A binder at this site has to cover a helical surface rich in leucine and methionine, pair with the exposed backbone of an adjoining loop, and accommodate the charged side chains that border both. The target was a peptidase M15C domain-containing protein, and the binder was a 91-residue minibinder with three helices. All structures were predicted, and every verdict on binding was computed from those models rather than measured.

Target sequence: MANETKACRDIGALLPAAQAACRAFLRECEKEGLPVLITETYRTQERQDYLYAQGRTRAGTIVTWTRKSRHTGRLAWDICKNVKGQEYADAAFFDRCGRIAARLGITWGGRWDTPDRSHFEVTSDWKEKRETEMEKRYETLAEVPSWARELVQEMLTRGCFADPHRLHLSEDMLRTMALTDRLLKAREGRK

Starting design: RSEEDLTPEEREERERERREREKEEFNREMDRLMREAVRFFSKLGINLERLFDIDPKGKTISIDDTDELEELIDEAREALERVYNLKERHQ

The predicted pose of the binder on its target:
């Protein structure tokens, strides 16, 4: 094991579900041009206890409030921006990484009550979505599923989209729009 | 006065009043759901008001089957909450 003062950065030290999640996360960040550097993955219990003692029985500022961490469970990783001198200064970078994590079903620590913007984690049952389920975004009318095509055509006709050439619609968005449209028509007596 | 003391005509009037109150409650819930959906989708560049404003003259609910209307409202709320799902976990 690495000594308790050194971070493990090896993605291979994560459990299989977390390895898959971390690699999917890095692929999506790369597609958006986000320069991510992995700064920690697995953390031994000895290292966690060492960090917990800081600011309590050891000198320094407090850096953790727990003796139990998803890092020790091989289910978490930390990042920074891979730009020298700007590793932690760019809030927008971390926000964009957080939105990618959300799309993939990865928990981002940046929105916690005590934020940890570098931290990402999953549960051991995390699964990469199949291609047909994986954040499918329909960009044109022809790509929209047949059950929703009349609705999206009507929305195009009415000028509902800010960018009608890049719709960026998910299945959940389509279902929500369709159900609220049916609700309005039921209210108006247009069954 | 208890319901058993009412004439058949009086019972019908109470039933009409109950149905009317139910429709008013459904209208208020529908208004809330639609405002939430409009607000959410506007952040994504989608103006649902243009879709919902098919007839600028507002109308009350005309559906006779309140069970069907309740089911539709529940489905719409669940769908809207599903789209919001990540937002709630990130508060």
């Amino acid at each position: 094991m690495a000594n308790e003062t050194k971070a493990c950065r090896d993605i291979g030290a994560l459990l299989p579900a977390a390895q898959a999640a971390c690699r999917a996360f890095l692929r999506e960040c790369e597609k958006e041009g986000l320069p991510v550097l992995i700064t920690e993955t697995y953390r031994t219990q000895e290292r966690q206890d060492y960090l917990y003692a800081q600011g309590r029985t050891r000198a320094g500022t407090i850096v953790t409030w727990t003796r139990k961490s998803r890092h020790t469970g091989r289910l978490a990783w930390d990042i920074c921006k891979n730009v020298k001198g700007q590793e932690y200064a760019d809030a927008a970078f971390f926000d964009r990484c957080g939105r990618i994590a959300a799309r993939l079903g990865i928990t981002w620590g940046g929105r916690w009550d005590t934020p940890d913007r570098s931290h990402f984690e999953v549960t051991s049952d995390w699964k990469e979505k199949r291609e047909t389920e994986m954040e499918k975004r329909y960009e044109t009318l022809a790509e929209v599923p047949s059950w929703a095509r009349e609705l999206v055509q009507e929305m195009l006709t009415r000028g509902c989209f800010a960018d009608p050439h890049r719709l960026h619609l998910s299945e959940d968005m389509l279902r929500t729009m369709a159900l609220t449209d049916r609700l309005l028509k039921a209210r108006e007596g247009r069954k | 006065r208890s319901e058993e003391d009412l004439t058949p005509e009086e019972r019908e009037e109470r039933e009409r009043e109950r149905r009317e109150r139910e429709k008013e409650e459904f209208n208020r819930e529908m208004d809330r759901l639609m405002r939430e959906a409009v607000r959410f989708f506007s952040k994504l560049g989608i103006n649902l008001e243009r879709l919902f404003d098919i007839d600028p003259k507002g109308k009350t609910i005309s559906i006779d089957d309140t069970d069907e209307l309740e089911e539709l409202i529940d489905e719409a709320r669940e769908a809207l909450e599903r789209v919001y799902n990540l937002k709630e976990r990130h508060q």

In the starting design, the first incumbent, helix 1 laid M30, L33, M34, F41 and L44 along the target helix from M173 to R187. The binder's next loop made backbone hydrogen bonds from G45 and N47 to target A162 and C160, and helices 2 and 3 added mostly nonpolar packing. Each mutant was built on the incumbent, the best design so far.

## Mutant 1: F41I/I46V

The predicted interface of F41I/I46V was far worse than the incumbent's, and no reliable pose emerged. Binder F41, in helix 1, had packed against target M173, T176 and M177, and loop residue I46 against target F161. Both mutations shrank a nonpolar side chain and may have loosened the packing, but this pair could not apportion the loss.

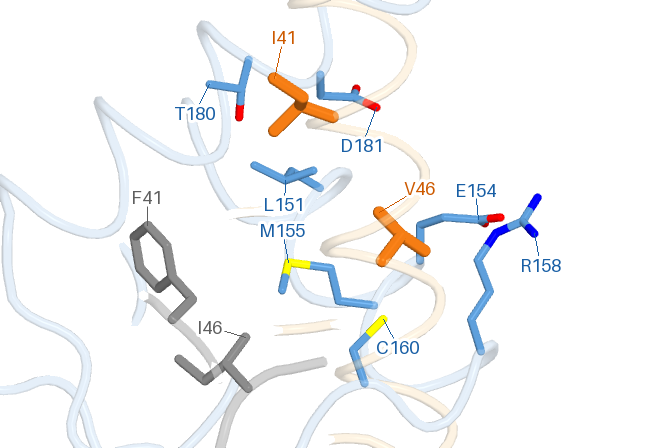
F41I/I46V is laid onto the earlier pose, with old side chains gray, new ones orange, and target residues, including M155, C160 and T180, blue. These views use one predicted model apiece and draw its polar contacts as dashes; the text counts only contacts that most of the models share.

## Mutant 2: E22L/G58N

With E22L/G58N, predicted binding improved, and both mutations were carried forward. Neither binder position 22, in helix 1, nor 58, in a loop, held a steady target contact before or after, but the pose shifted. Binder R21, F26 and R28 gained packing against target W65, R187 and D113, respectively, while binder M30, L51 and L72 lost theirs with target R187, D181 and L183. The benefit was presumably indirect and could not be assigned to either mutation alone.

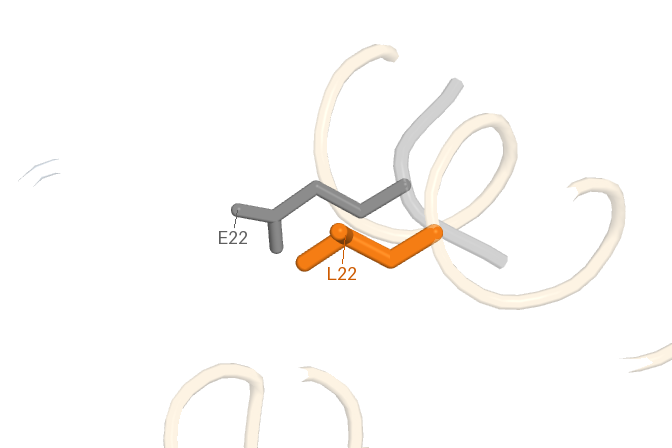
E22L is shown with the old binder laid onto the new pose and no target residue near enough to draw.

## Mutant 3: G45F

Against the target, G45F was predicted to perform far worse than the incumbent. Binder G45, in the loop after helix 1, had shared a backbone hydrogen bond with target A162, and the mutant could not be placed with confidence. Glycine permits backbone angles that other residues disfavor, so phenylalanine may have distorted the turn or crowded the target loop.

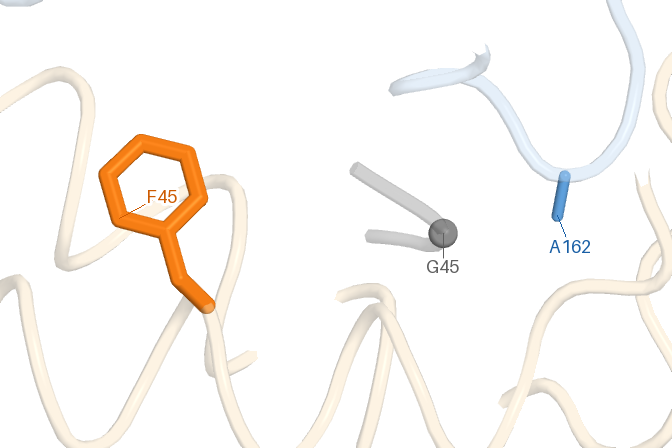
G45F is laid onto the earlier pose beside target A162.

## Mutant 4: N47W/D53Y

The computed affinity of N47W/D53Y fell far below the incumbent's, with no dependable pose. Of these two binder loop residues, N47 had packed against target C160 and hydrogen-bonded to it backbone to backbone, whereas D53 had only grazed target R158 and E188. Position 47 had more contact to lose, although either large aromatic group could have been disruptive.

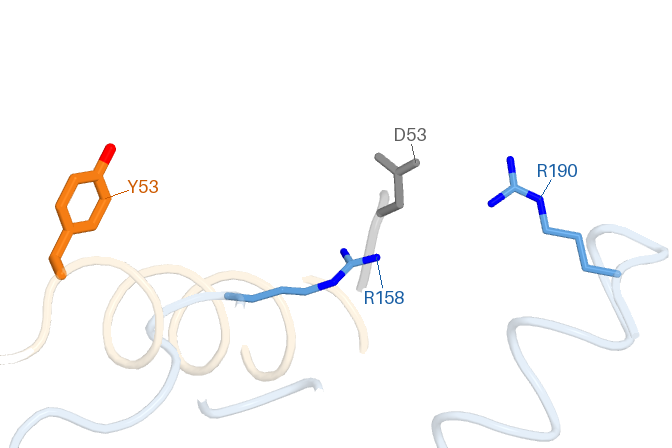
D53Y is laid onto the earlier pose near target R158 and R190.

## Mutant 5: N47W

Versus the incumbent, N47W alone was predicted to be much the weaker binder, again without a reliable pose. This mutation was therefore sufficient for a large loss, and the effect of D53Y remained unknown. The bulky indole probably kept the binder loop from lying close enough to pair with the backbone of target C160.

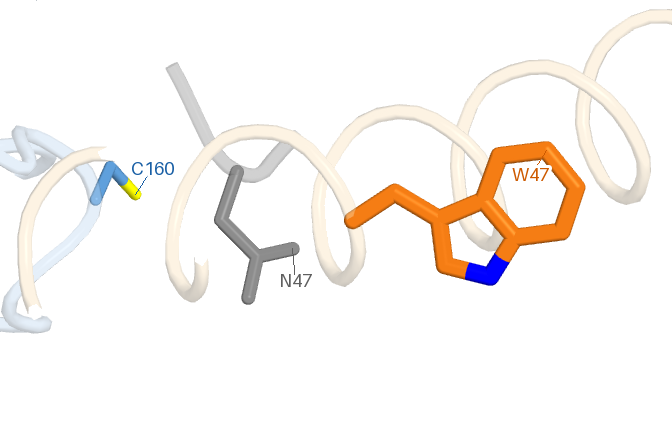
N47W is laid onto the earlier pose beside target C160.

## Mutant 6: V83I

The modelled interface of V83I was about as good as that of the incumbent, which was retained. In binder helix 3, V83 had only brushed target T176, and the longer isoleucine packed against it. Elsewhere, binder I61 lost its contact with target R187, which may have offset any gain.

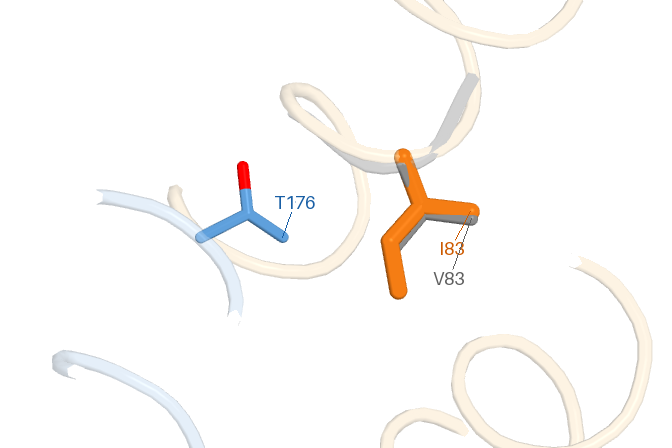
V83I is shown beside target T176.

## Mutant 7: R1L/R18N

With R1L/R18N, predicted binding stayed where it was, and neither mutation was kept. At the binder's N terminus, R1 had lightly touched target R56 and T57, and leucine grazed only T57. In helix 1, R18 had marginal contacts with target Y52 and W65, which asparagine did not maintain. These peripheral arginines appeared to contribute little.

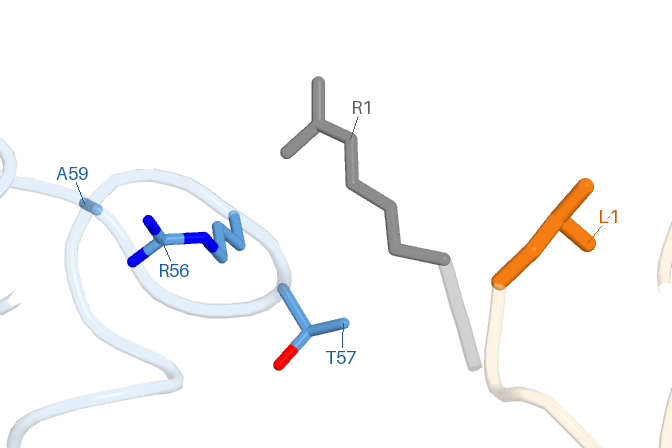
R1L is shown near target R56, T57 and A59.

## Mutant 8: E29A

Against the target, E29A performed on par with the incumbent in the prediction and was not adopted. Binder E29, in helix 1, had packed against target W112 and D113 and hydrogen-bonded to the D113 backbone. Alanine lost these contacts, but binder M30 regained target R187, and binder D67 formed a salt bridge with target K68. Either those gains compensated or the glutamate had been worth little.

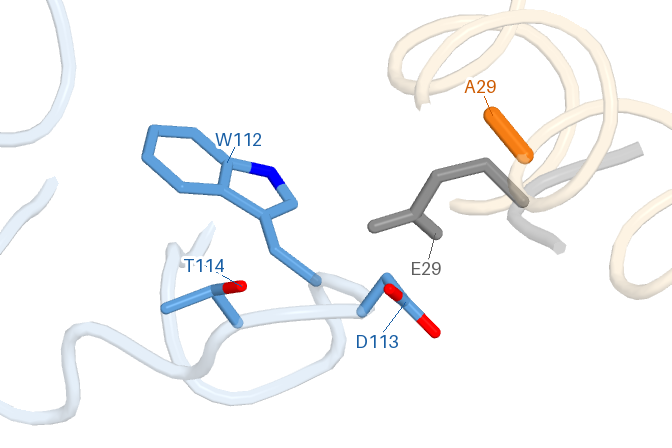
E29A is shown beside target W112, D113 and T114.

## Mutant 9: L33M

The computed affinity of L33M showed no real departure from the incumbent's, so leucine stayed. Both side chains packed from binder helix 1 against target T180, consistent with their similar size and nonpolar character. Binder M30 and M34 gained contacts with target R187 and T180, while binder R50 lost its packing against target R158.

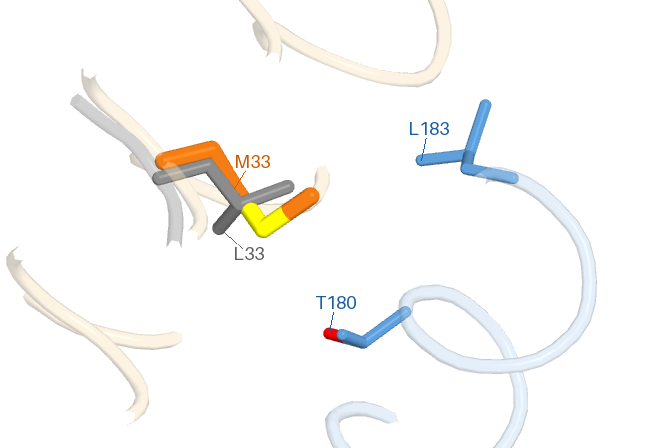
L33M is shown beside target T180 and L183.

## Mutant 10: L51V

Versus the incumbent, L51V was predicted to be an equally good binder and was not carried forward. In binder helix 2, L51 had packed against target L151 and M155, with a backbone hydrogen bond to target R158. Valine instead met target E154, M155 and C160. Binder F26, M34 and P56 also gained packing against target L183, T180 and R187, suggesting that the interface adjusted around the shorter side chain.

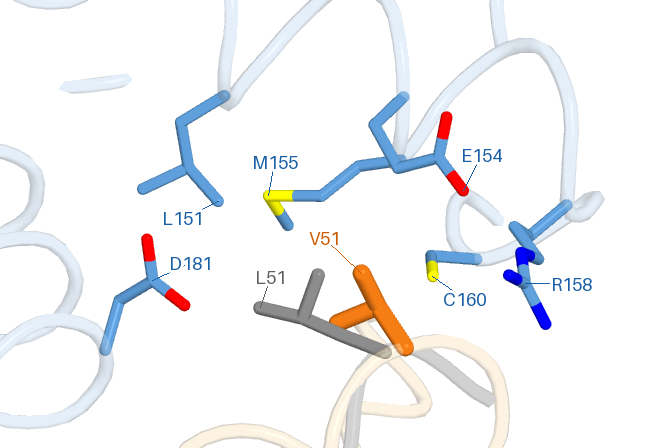
L51V is shown among target L151, E154, M155, R158 and C160.

## Mutant 11: S2R/T66F

The predicted interface of S2R/T66F was far poorer than the incumbent's, and the binder's placement became uncertain. Binder S2, in the N-terminal loop, had scarcely reached target T57, and binder T66, in helix 3, had no persistent target contact. The contacts did not explain the loss, and neither mutation was tested alone.

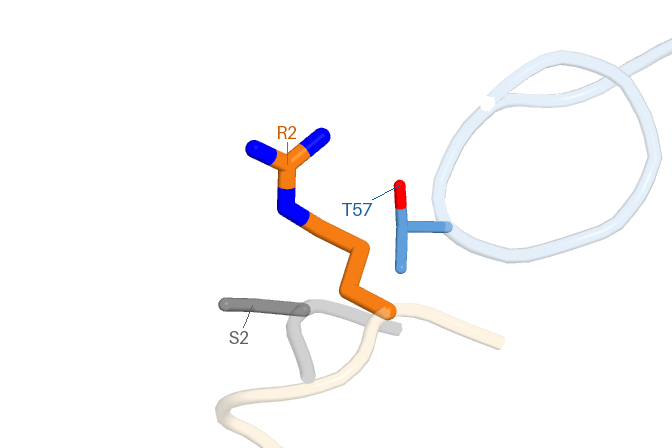
S2R is laid onto the earlier pose near target T57.

## Mutant 12: L33Y/E70Y

With L33Y/E70Y, predicted binding became far worse, leaving no trustworthy pose. Binder L33 had packed against target T180, and binder E70, in helix 3, had hydrogen-bonded to target T66. A rigid tyrosine may not have fitted where leucine and flexible methionine did, but the change at position 70 could also have been responsible.

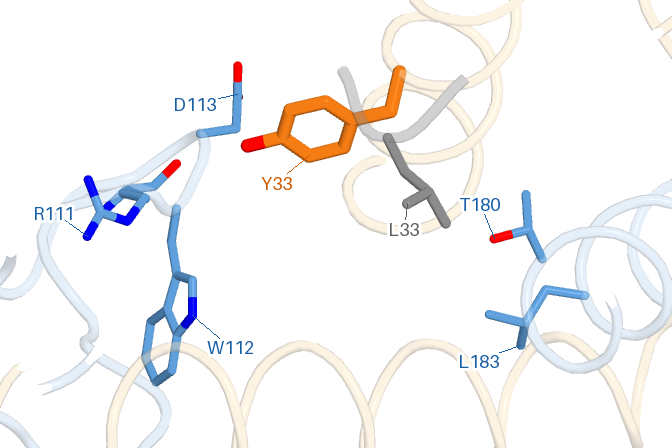
L33Y is laid onto the earlier pose near target W112, D113, T180 and L183.

## Mutant 13: I46V

Against the target, I46V was predicted to perform on par with the incumbent, which remained in place. Valine preserved this binder loop position's packing against target F161. That tolerance pointed to F41I as the likelier cause of the loss in mutant 1, although F41I was never tested alone and the parent design had since changed.

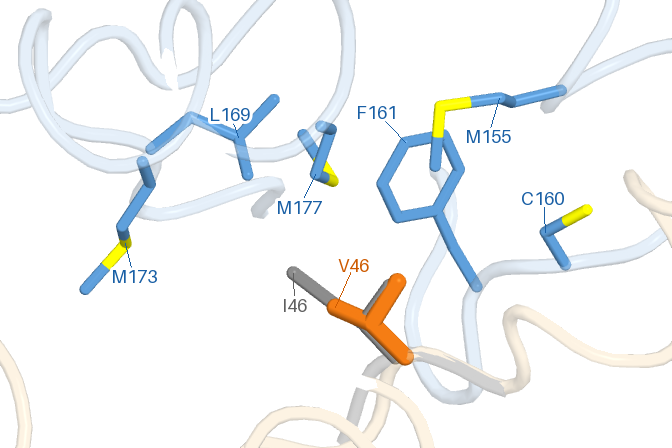
I46V is shown among target M155, F161, L169, M173 and M177.

## Mutant 14: F26D

The computed affinity of F26D declined steeply from the incumbent's, and no pose was well supported. Binder F26, in helix 1, had rested against target R187. Aspartate could in principle pair with arginine, but the result suggested that this position needed the ring's broad nonpolar surface. Aspartate's low helix propensity may also have contributed.

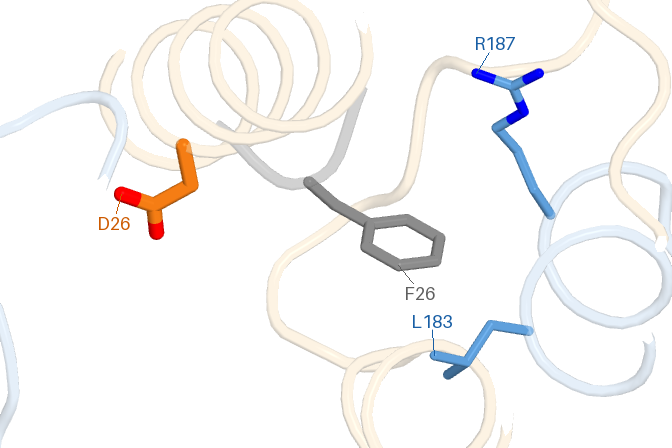
F26D is laid onto the earlier pose beside target L183 and R187.

## Mutant 15: D67E

Versus the incumbent, D67E was expected to bind about equally well and was not retained. In binder helix 3, both acidic side chains only skimmed target K68, so the extra length produced no firmer contact there. Binder F26 and M30 gained packing against target L183 and R187 without evident benefit.

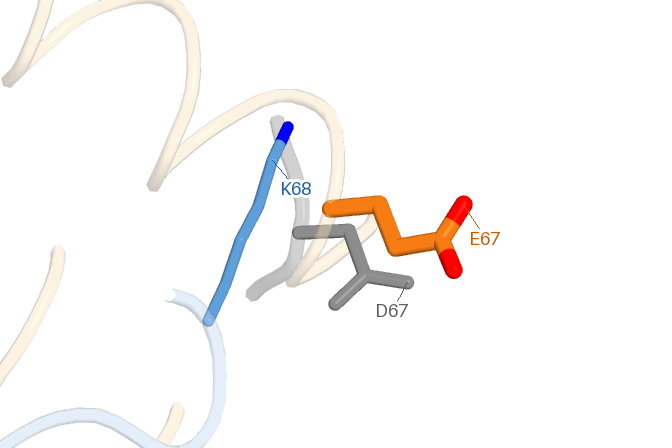
D67E is shown near target K68.

## Mutant 16: E81Q

The predicted interface of E81Q was better than the incumbent's, and the mutation was kept. Binder E81, in helix 3, had packed against target T107 and formed a salt bridge with target R111. Glutamine instead hydrogen-bonded to the backbone of target I106 and W108 and packed against I106 and T107. An amide can both donate and accept hydrogen bonds, which probably suited this backbone better than a carboxylate did. The gain came even though binder R50 and I61 lost packing against target G159 and R187, and binder N85 lost a hydrogen bond to the backbone of target A102.

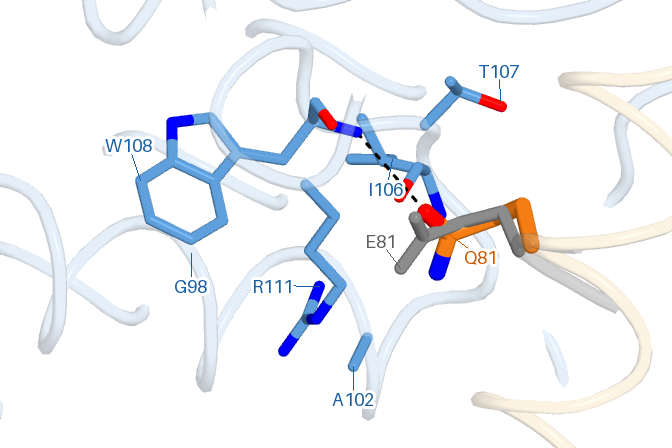
E81Q is shown beside target I106, T107, W108 and R111.

## The final design and what the target favored

The best design overall carried E22L/G58N/E81Q. It had a confidently modelled interface and was predicted to bind far better than the starting design.

Final design: RSEEDLTPEEREERERERRERLKEEFNREMDRLMREAVRFFSKLGINLERLFDIDPKNKTISIDDTDELEELIDEAREALQRVYNLKERHQ

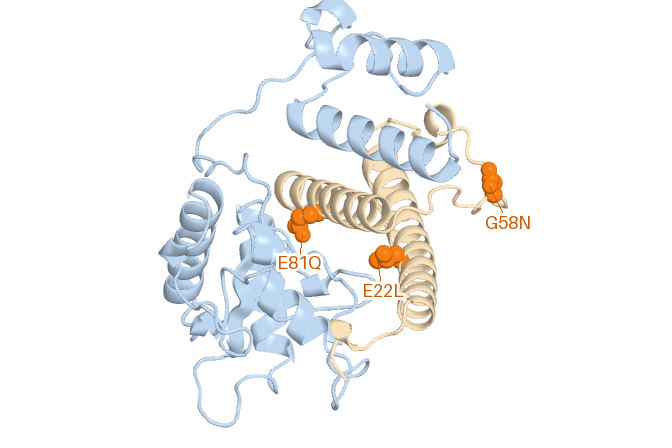
The whole final complex is shown with the target pale blue, the binder pale orange, and the side chains of E22L/G58N/E81Q as orange spheres.

The predictions favored a nonpolar core in which binder F26, M30, L33, M34, F41, L44, L48 and F52 covered the target helix from M173 to R187. They supported keeping phenylalanine at binder position 26 and, less directly, at 41. Modest nonpolar exchanges were tolerated: leucine or methionine at 33, isoleucine or valine at 46, and leucine or valine at 51. Along the target's loops, the models favored backbone pairing through binder G45 and N47, and a neutral amide over a carboxylate at binder position 81. Binder L22 and N58 were favored as a pair, despite making no steady contact.

The predictions argued against large aromatic residues at binder positions 45 and 47, against aspartate at 26, and against the unresolved pairs S2R/T66F and L33Y/E70Y. Overall, they favored a binder that preserved its hydrophobic face, kept bulk out of its backbone-pairing positions, and offered hydrogen-bond partners to the target's exposed backbone.